Side-chain changes in a minibinder against Flavobacterium thioredoxin 1

The site on thioredoxin 1 from Flavobacterium poses a mixed chemical problem. A binder has to pair with the backbone of an exposed strand, cover nonpolar side chains on that strand and the N-terminal helix, and accommodate the charged and polar residues around them. All structures and outcomes here are computed, so each ranking reflects a prediction and none comes from a laboratory measurement.

Target sequence: MIMDNALQKIINNEIPTLVEFINSNCEPCAMIEPTLQQVKNLIGKRLSIFVVNIDDVPIVADEFSISSAPMLALFQSGDMVWKTPNVLSKQEIIEKVLNSI

Starting binder, 79 residues: MTKLERFLEEVEEHIQDFIDKKDRILRYEIAQANPEIDEDEGVESLEAVEEGNTLTVYAKDKDGELLFYIRLTAEPPLN

Here is the predicted structure of the unmutated complex.
């Protein structure tokens, strides 16, 4: 509970937070991380990006129904704005984030 | 304010400082030293240790024994 509470504090930040949920057997994760680095480069300090293993945060995963990996989710002020199991392109992520913030 | 709420605010402060300084993708890790310990009990102190691109926040009991830690690792600089 304390461990999940720390992640909850991170996503309750005034800066929007994009979280990639992974697991130990996430082959697509190697393809997703370079795309996320490009997104971070373009949006800069207006977006925080975290990579979290769902096995490490079972309470948060249950609360937001993060049932599989990869899962990309945007949080703002402690609320999940959206989530998707789809591997999105750089432009799709940028559009989805900017339309949300 | 409960002891838990105070400790979480302190953890958030360390994490926020690290986020601001690194401004990169952060890998979030948590490890519990004893999974049978009640999370609302026992935390008496925090120790934040920054080494290179890694911040580790240790939560300890009144005897100084580790209860859990939270670790953030900044991804390497861009190519």
């Amino acid at each position: 509970m304390i461990m999940d509470n720390a992640l909850q504090k991170i996503i309750n930040n005034e800066i929007p937070t994009l979280v990639e949920f992974i697991n130990s057997n996430c082959e697509p994760c190697a393809m997703i991380e370079p795309t996320l680095q490009q997104v971070k480069n373009l949006i800069g300090k207006r977006l925080s990006i975290f990579v979290v293993n769902i096995d490490d945060v079972p309470i948060v995963a249950d609360e937001f129904s993060i049932s599989s990996a990869p899962m990309l989710a945007l949080f703002q002020s402690g609320d999940m704005v959206w989530k998707t199991p789809n591997v999105l392109s750089k432009q799709e992520i940028i559009e989805k984030v900017l339309n949300s913030i | 304010m409960t002891k838990l709420e105070r400790f979480l605010e302190e953890v958030e402060e360390h994490i926020q400082d690290f986020i601001d300084k690194k401004d990169r993708i952060l890998r979030y890790e948590i490890a519990q030293a004893n999974p049978e310990i009640d999370e609302d009990e026992g935390v008496e102190s925090l120790e934040a240790v920054e080494e290179g691109n890694t911040l580790t926040v240790y939560a300890k009991d009144k005897d100084g024994e580790l209860l859990f830690y939270i670790r953030l690792t900044a991804e390497p600089p861009l190519n």

In the starting model, binder Leu26 and Tyr28 pair with the target strand through backbone hydrogen bonds, Leu26 to target Ile49 and Val51, and Tyr28 to target Val51. The binder's first helix lies along the target's N-terminal helix. Each variant is built on, and compared with, the best design so far, called the baseline. Residues belong to the binder unless identified as the target's.

1. Ile25Val ranks better than the starting design and becomes the baseline. In the loop before the first strand, valine keeps isoleucine's contacts with target Leu36, Gln37 and Ile49 and adds a backbone hydrogen bond to that glutamine. Nearby, Asp23 gains a salt bridge with target Lys45. The smaller branched side chain may let the loop settle more closely.

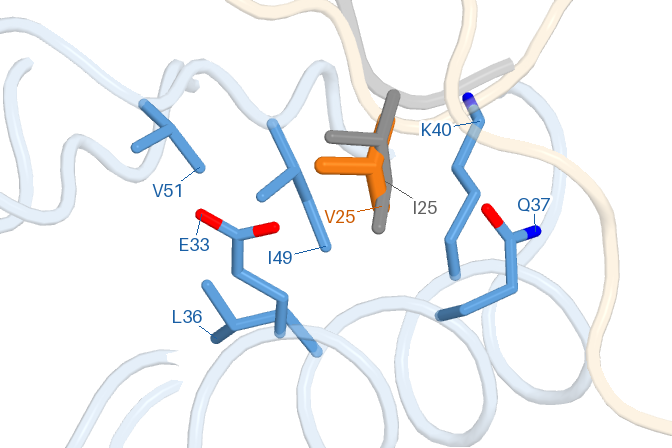
Ile25Val among target Leu36, Gln37, Lys40 and Ile49, with the old side chain gray, the new one orange and target residues blue. Each close-up shows one of several predicted models, with close polar atoms joined by dashes; the text follows the consensus of the predictions, so the two can differ.

2. Leu78Met ranks about the same, so leucine stays. Near the binder's C terminus, this loop residue rests on target Pro34, Gln37 and Gln38, whereas methionine touches only the proline. Its packing against the glutamines appears to count for little.

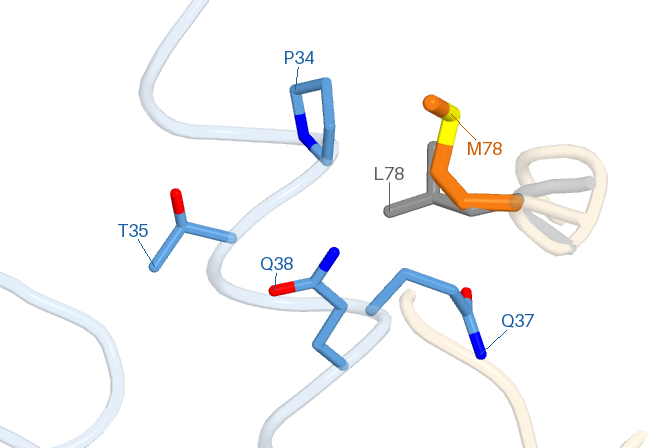
Leu78Met beside target Pro34, Gln37 and Gln38.

3. Leu78Val ranks level with the baseline and is not kept. The shorter side chain reaches only target Pro34. Val25 also loses its backbone hydrogen bond to target Gln37, and Val43 its contact with target Ile2, without evident cost.

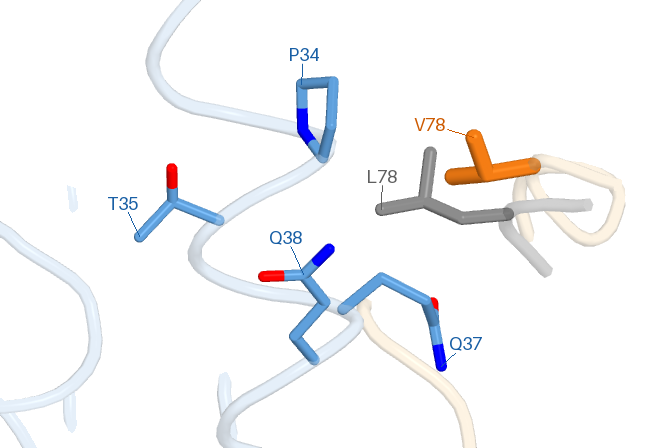
Leu78Val with target Pro34, Thr35, Gln37 and Gln38.

4. Glu39Tyr+Asp40Leu ranks worse and is set aside. In this loop, Glu39 lies against target Met1 and Met3, while Asp40 contacts target Met1 and Ile2 and hydrogen-bonds to the latter's backbone. Both replacements touch only target Ile2. Elsewhere, Tyr28 loses its packing and hydrogen bond with target Leu7, and Asp23 its salt bridge with target Lys45. A bulkier, less polar loop may shift the wider interface, although neither mutation can be blamed alone.

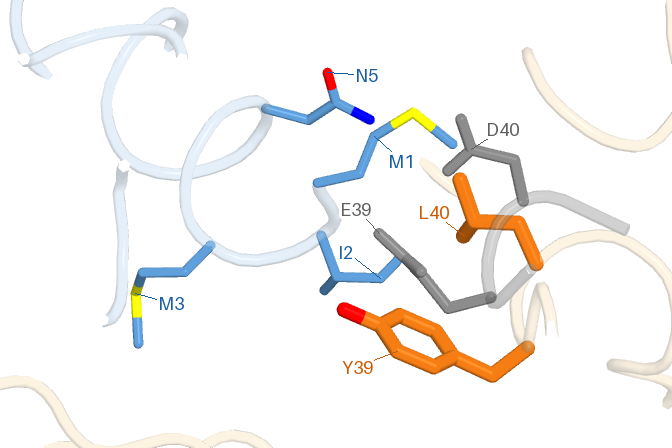
Glu39Tyr+Asp40Leu near target Met1, Ile2 and Met3.

5. Leu4Lys+Ile30Pro ranks better, and both mutations are carried forward. On the first helix, lysine preserves leucine's contact with target Ile2, reaches target Met1 and hydrogen-bonds to target Asn5. A long hydrocarbon stem with a charged tip plausibly suits this mixed surface. On the first strand, proline stays against target Met3 and Asp56 but, lacking an amide hydrogen, gives up the backbone hydrogen bond to the aspartate. Ile70 now touches target Met3, while Val43 leaves target Ile2. The gain belongs to the pair.

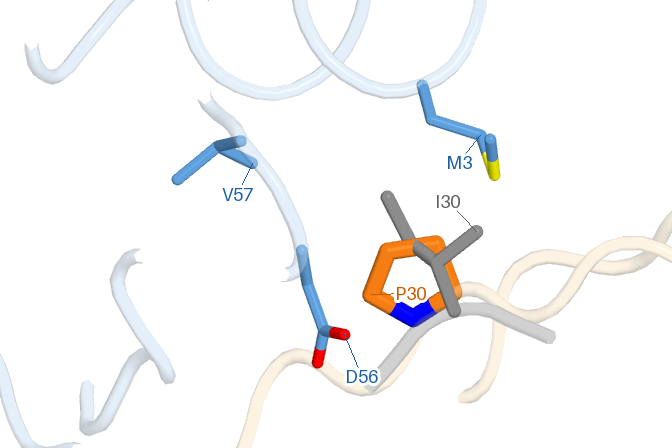
Ile30Pro beside target Met3, Asp56 and Val57.

6. Arg24Glu leaves the ranking essentially unchanged and is not adopted. The loop arginine only grazes target Gln37, Lys40 and Ile49, and glutamate is similarly marginal against the lysine and isoleucine. Reversing a charge probably matters little when the side chain is so loosely engaged.

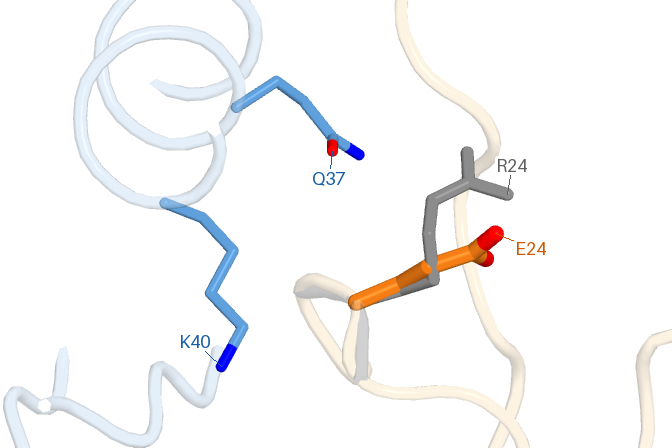
Arg24Glu near target Gln37 and Lys40.

7. With Glu75Leu the design ranks better, giving a new baseline. The original loop glutamate sits close to target Glu33, placing negative charges side by side. Leucine instead packs against target Glu33 and Gln37. The benefit likely combines relief of repulsion with contact along the hydrocarbon portions of these polar side chains.

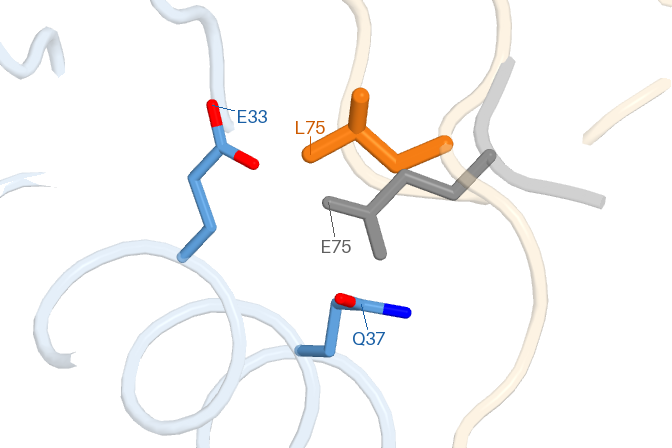
Glu75Leu beside target Glu33 and Gln37.

8. Leu78Val, tested on the updated baseline, ranks about the same and is left out. This time valine matches leucine's contacts with target Pro34, Gln37 and Gln38. Backbone hydrogen bonds appear from Asp20 to target Lys45 and from Val25 to target Gln37, showing that extra modelled bonds need not raise the rank.

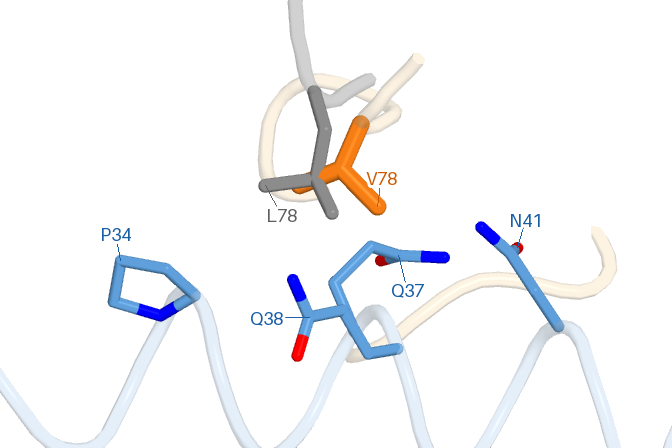
Leu78Val with target Pro34, Gln37, Gln38 and Asn41.

9. Asp38Ser makes no appreciable difference to the rank, and the baseline stands. Neither residue has a persistent contact with the target from this loop position, which is consistent with the charge being dispensable.

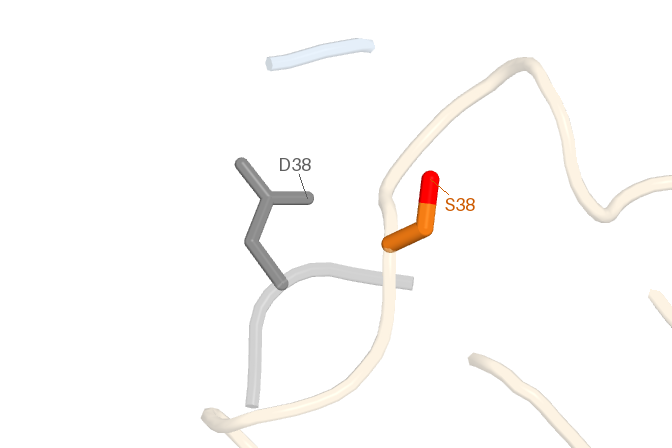
Asp38Ser, with the old binder laid onto the new pose and no target residue close enough to draw.

10. Ile15Leu+Asp40Ile ranks on a par with the baseline, and neither mutation is retained from this variant. Ile15, on the first helix, packs against target Ile10, whereas leucine here only brushes target Ala6 and Ile10. Isoleucine at loop position 40 stays on target Ile2 but loses aspartate's hydrogen bond to that backbone and its contact with target Met1. A level result for a pair can mean either that both are neutral or that their effects cancel.

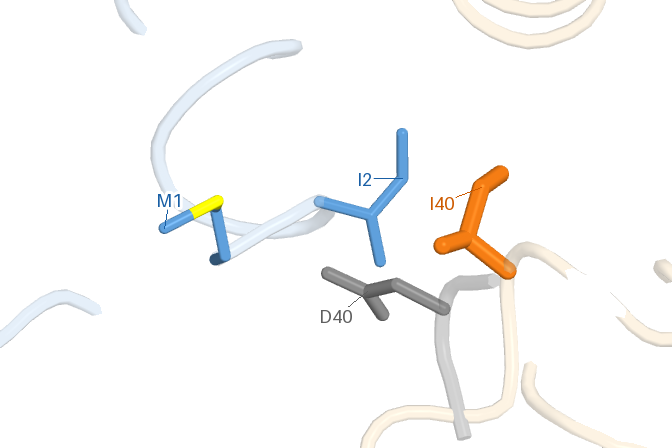
Asp40Ile beside target Met1 and Ile2.

11. Gln16Met+Pro30Val ranks about the same and is not kept. On the helix, methionine trades a glancing contact with target Asn13 for packing against target Ile10. Valine keeps the strand's contacts with target Met3 and Asp56 and restores the backbone hydrogen bond to the aspartate. These apparently useful contacts do not explain the lack of improvement.

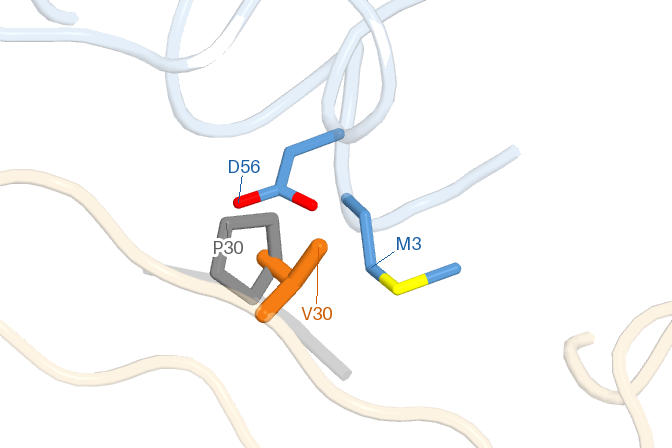
Pro30Val next to target Met3 and Asp56.

12. The rank holds steady with Phe68Trp+Leu72Ser, so the baseline is unchanged. Both positions lie on the fourth strand. Tryptophan keeps phenylalanine's contact with target Ile2 but not with target Met3, and serine gives up leucine's contact with target Phe50. Tyr28 also leaves target Ile10. Gains along the helix may compensate, as Leu8 reaches target Ala6 and Lys9, and Glu12 forms a salt bridge with that lysine.

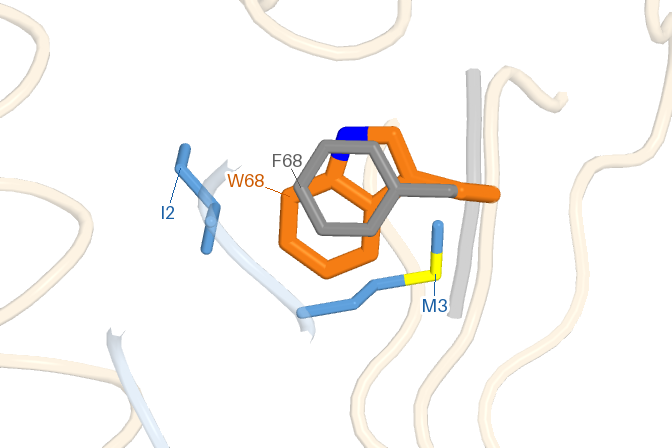
Phe68Trp beside target Ile2 and Met3.

13. Ile15Leu on its own ranks better and enters the baseline. Leucine packs against target Ile10 as isoleucine does, and the differences lie with other residues. Leu8 gains target Ala6 and Lys9, and Ile19 gains target Ile10, although Asp23 packs less closely with target Lys45. Moving the side-chain branch away from the backbone generally suits a helix and may seat this one better. The result suggests that Asp40Ile offsets this benefit in variant 10.

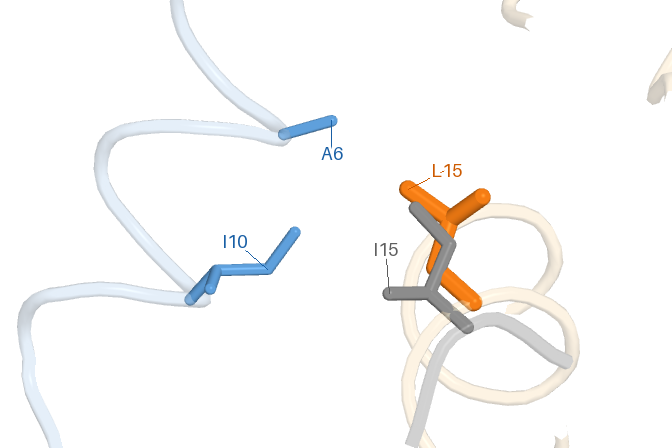
Ile15Leu beside target Ala6 and Ile10.

14. Ile19Val+Phe68Tyr ranks worse and is discarded. Ile19 spans target Ile10 and Phe50 from the helix, but the shorter valine reaches only the phenylalanine. Tyrosine stays on target Ile2 and loses target Met3. Leu75 also leaves target Gln37, while Asp23 regains packing with target Lys45. Thinner nonpolar coverage is a likely cause, though the mutations are not separated, and position 68 loses the same methionine contact in variant 12 without a net penalty.

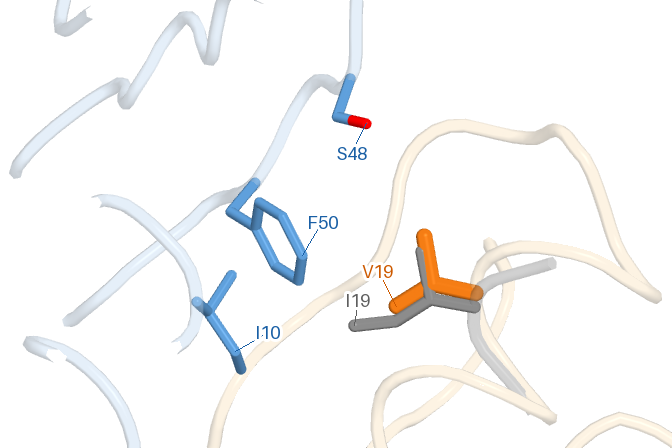
Ile19Val with target Ile10, Ser48 and Phe50.

15. Leu78Val again ranks level, and leucine remains. Both side chains lie against target Gln37 and Gln38. The same outcome on different baselines points to a tolerant position, at least for the nonpolar residues tried.

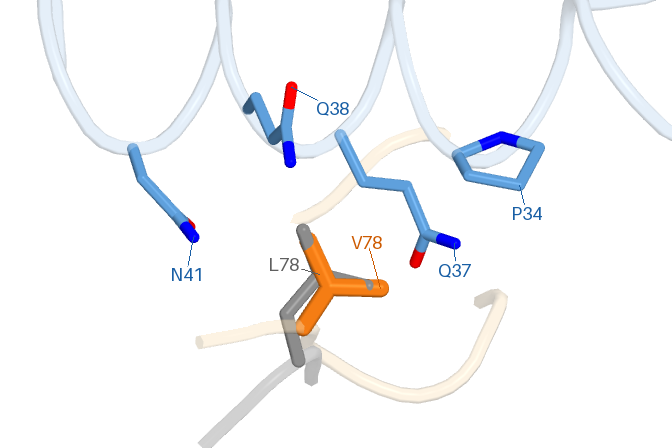
Leu78Val near target Pro34, Gln37 and Gln38.

16. Leu26Trp+Arg27Lys neither raises nor lowers the rank appreciably and is not adopted. On the first strand, tryptophan preserves the backbone hydrogen bonds to target Ile49 and Val51 and the packing with target Phe50. Lysine takes over arginine's salt bridge with target Glu33. Asp23 exchanges its salt bridge with target Lys45 for simple packing, and Leu75 leaves target Gln37. The strand's interactions survive, which probably accounts for the tolerance.

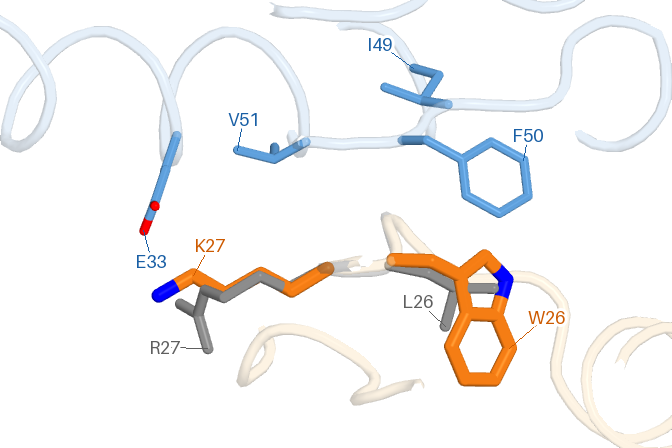
Leu26Trp+Arg27Lys with target Glu33, Ile49, Phe50 and Val51.

17. Glu12Val+Glu39Pro ranks better, and the pair is carried forward. On the helix, Glu12 lies against target Lys9 without a salt bridge in this baseline. Valine keeps that contact and also covers target Ala6, a reasonable match for a methyl group and a lysine stem. Glu39 has no lasting target contact at this stage, and proline only skims target Met1 and Met3. Added helix packing or a stiffer loop may outweigh the contacts lost between Tyr28 and target Ile10 and between Leu72 and target Phe50.

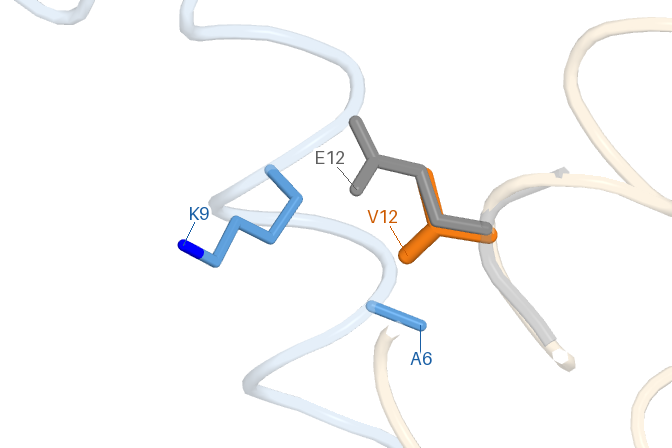
Glu12Val beside target Ala6 and Lys9.

18. Leu15Arg+Pro39Phe ranks far worse and is rejected. Arginine still touches target Ile10 and adds a hydrogen bond to the backbone of target Ala6, while phenylalanine replaces proline's faint contacts with packing against target Ile2. However, Lys4 loses target Ile2, Val12 loses target Ala6, and Ile19 loses target Ile10. A long charged residue in the nonpolar patch may unseat the helix, and the aromatic ring may crowd Lys4. Their separate shares are unknown.

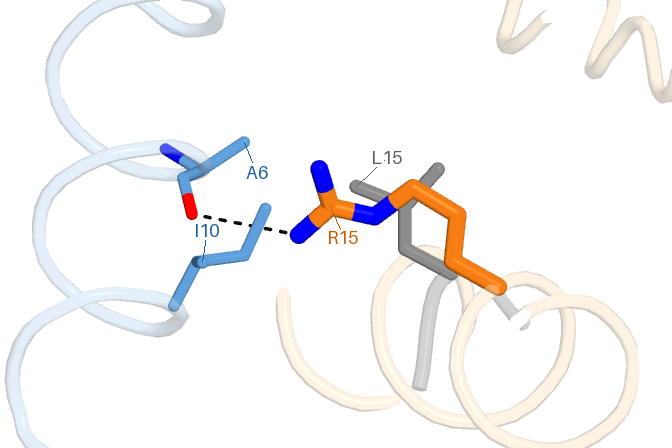
Leu15Arg beside target Ala6 and Ile10.

19. Ala31Tyr ranks about the same and is not kept. At this position on the first strand, both residues make only marginal contact with target Met3, so the large ring appears to add no useful interface.

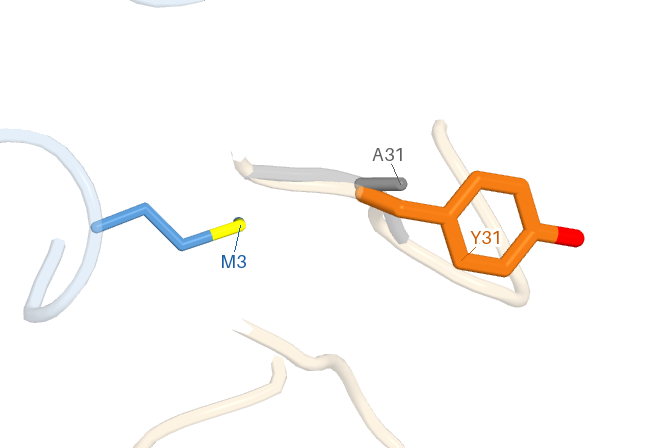
Ala31Tyr near target Met3.

The best design overall is variant 17, which carries Leu4Lys+Glu12Val+Ile15Leu+Ile25Val+Ile30Pro+Glu39Pro+Glu75Leu. It ranks far better than the start, and its interface is predicted with confidence.

Final sequence: MTKKERFLEEVVEHLQDFIDKKDRVLRYEPAQANPEIDPDEGVESLEAVEEGNTLTVYAKDKDGELLFYIRLTALPPLN

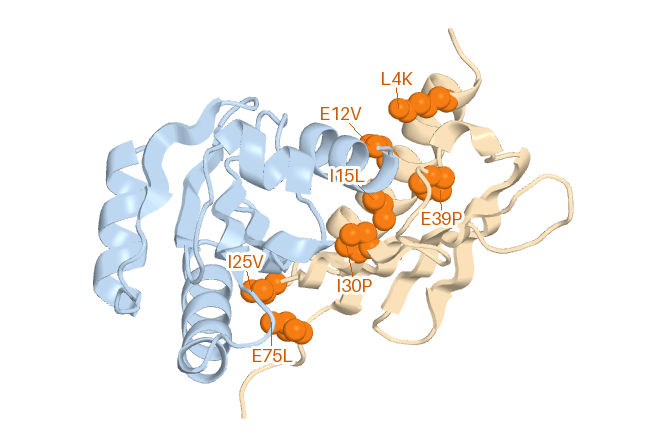
The whole final complex, with the target pale blue, the binder pale orange and side chains that differ from the start as orange spheres.

The predictions favor a binder that combines strand pairing with a closely fitted nonpolar helix face. Leu26 and Tyr28 provide the backbone pairing with the target strand at Ile49 and Val51. Aliphatic residues at helix positions 8, 12, 15 and 19 cover target Ala6, Ile10 and Phe50, with leucine preferred to isoleucine at 15. Valine is preferred to isoleucine at loop position 25, and leucine to glutamate at 75. At the edges, the best model pairs an acid at 23 with target Lys40 and Lys45, and a base at 27 with target Glu33. The target's N terminus is covered by Lys4, Pro30, Phe68, Ile70 and a hydrogen-bond acceptor at 40. Support for Lys4 with Pro30, and for Val12 with Pro39, applies to each pair as a whole.

The predictions disfavor an acid at 75 beside target Glu33. Paired mutations also argue against a nonpolar replacement for Asp40, a shorter residue at 19 together with tyrosine at 68, and especially arginine at 15 together with an aromatic residue at 39. The substitutions tried at 24, 31, 38 and 78 offer no predicted advantage.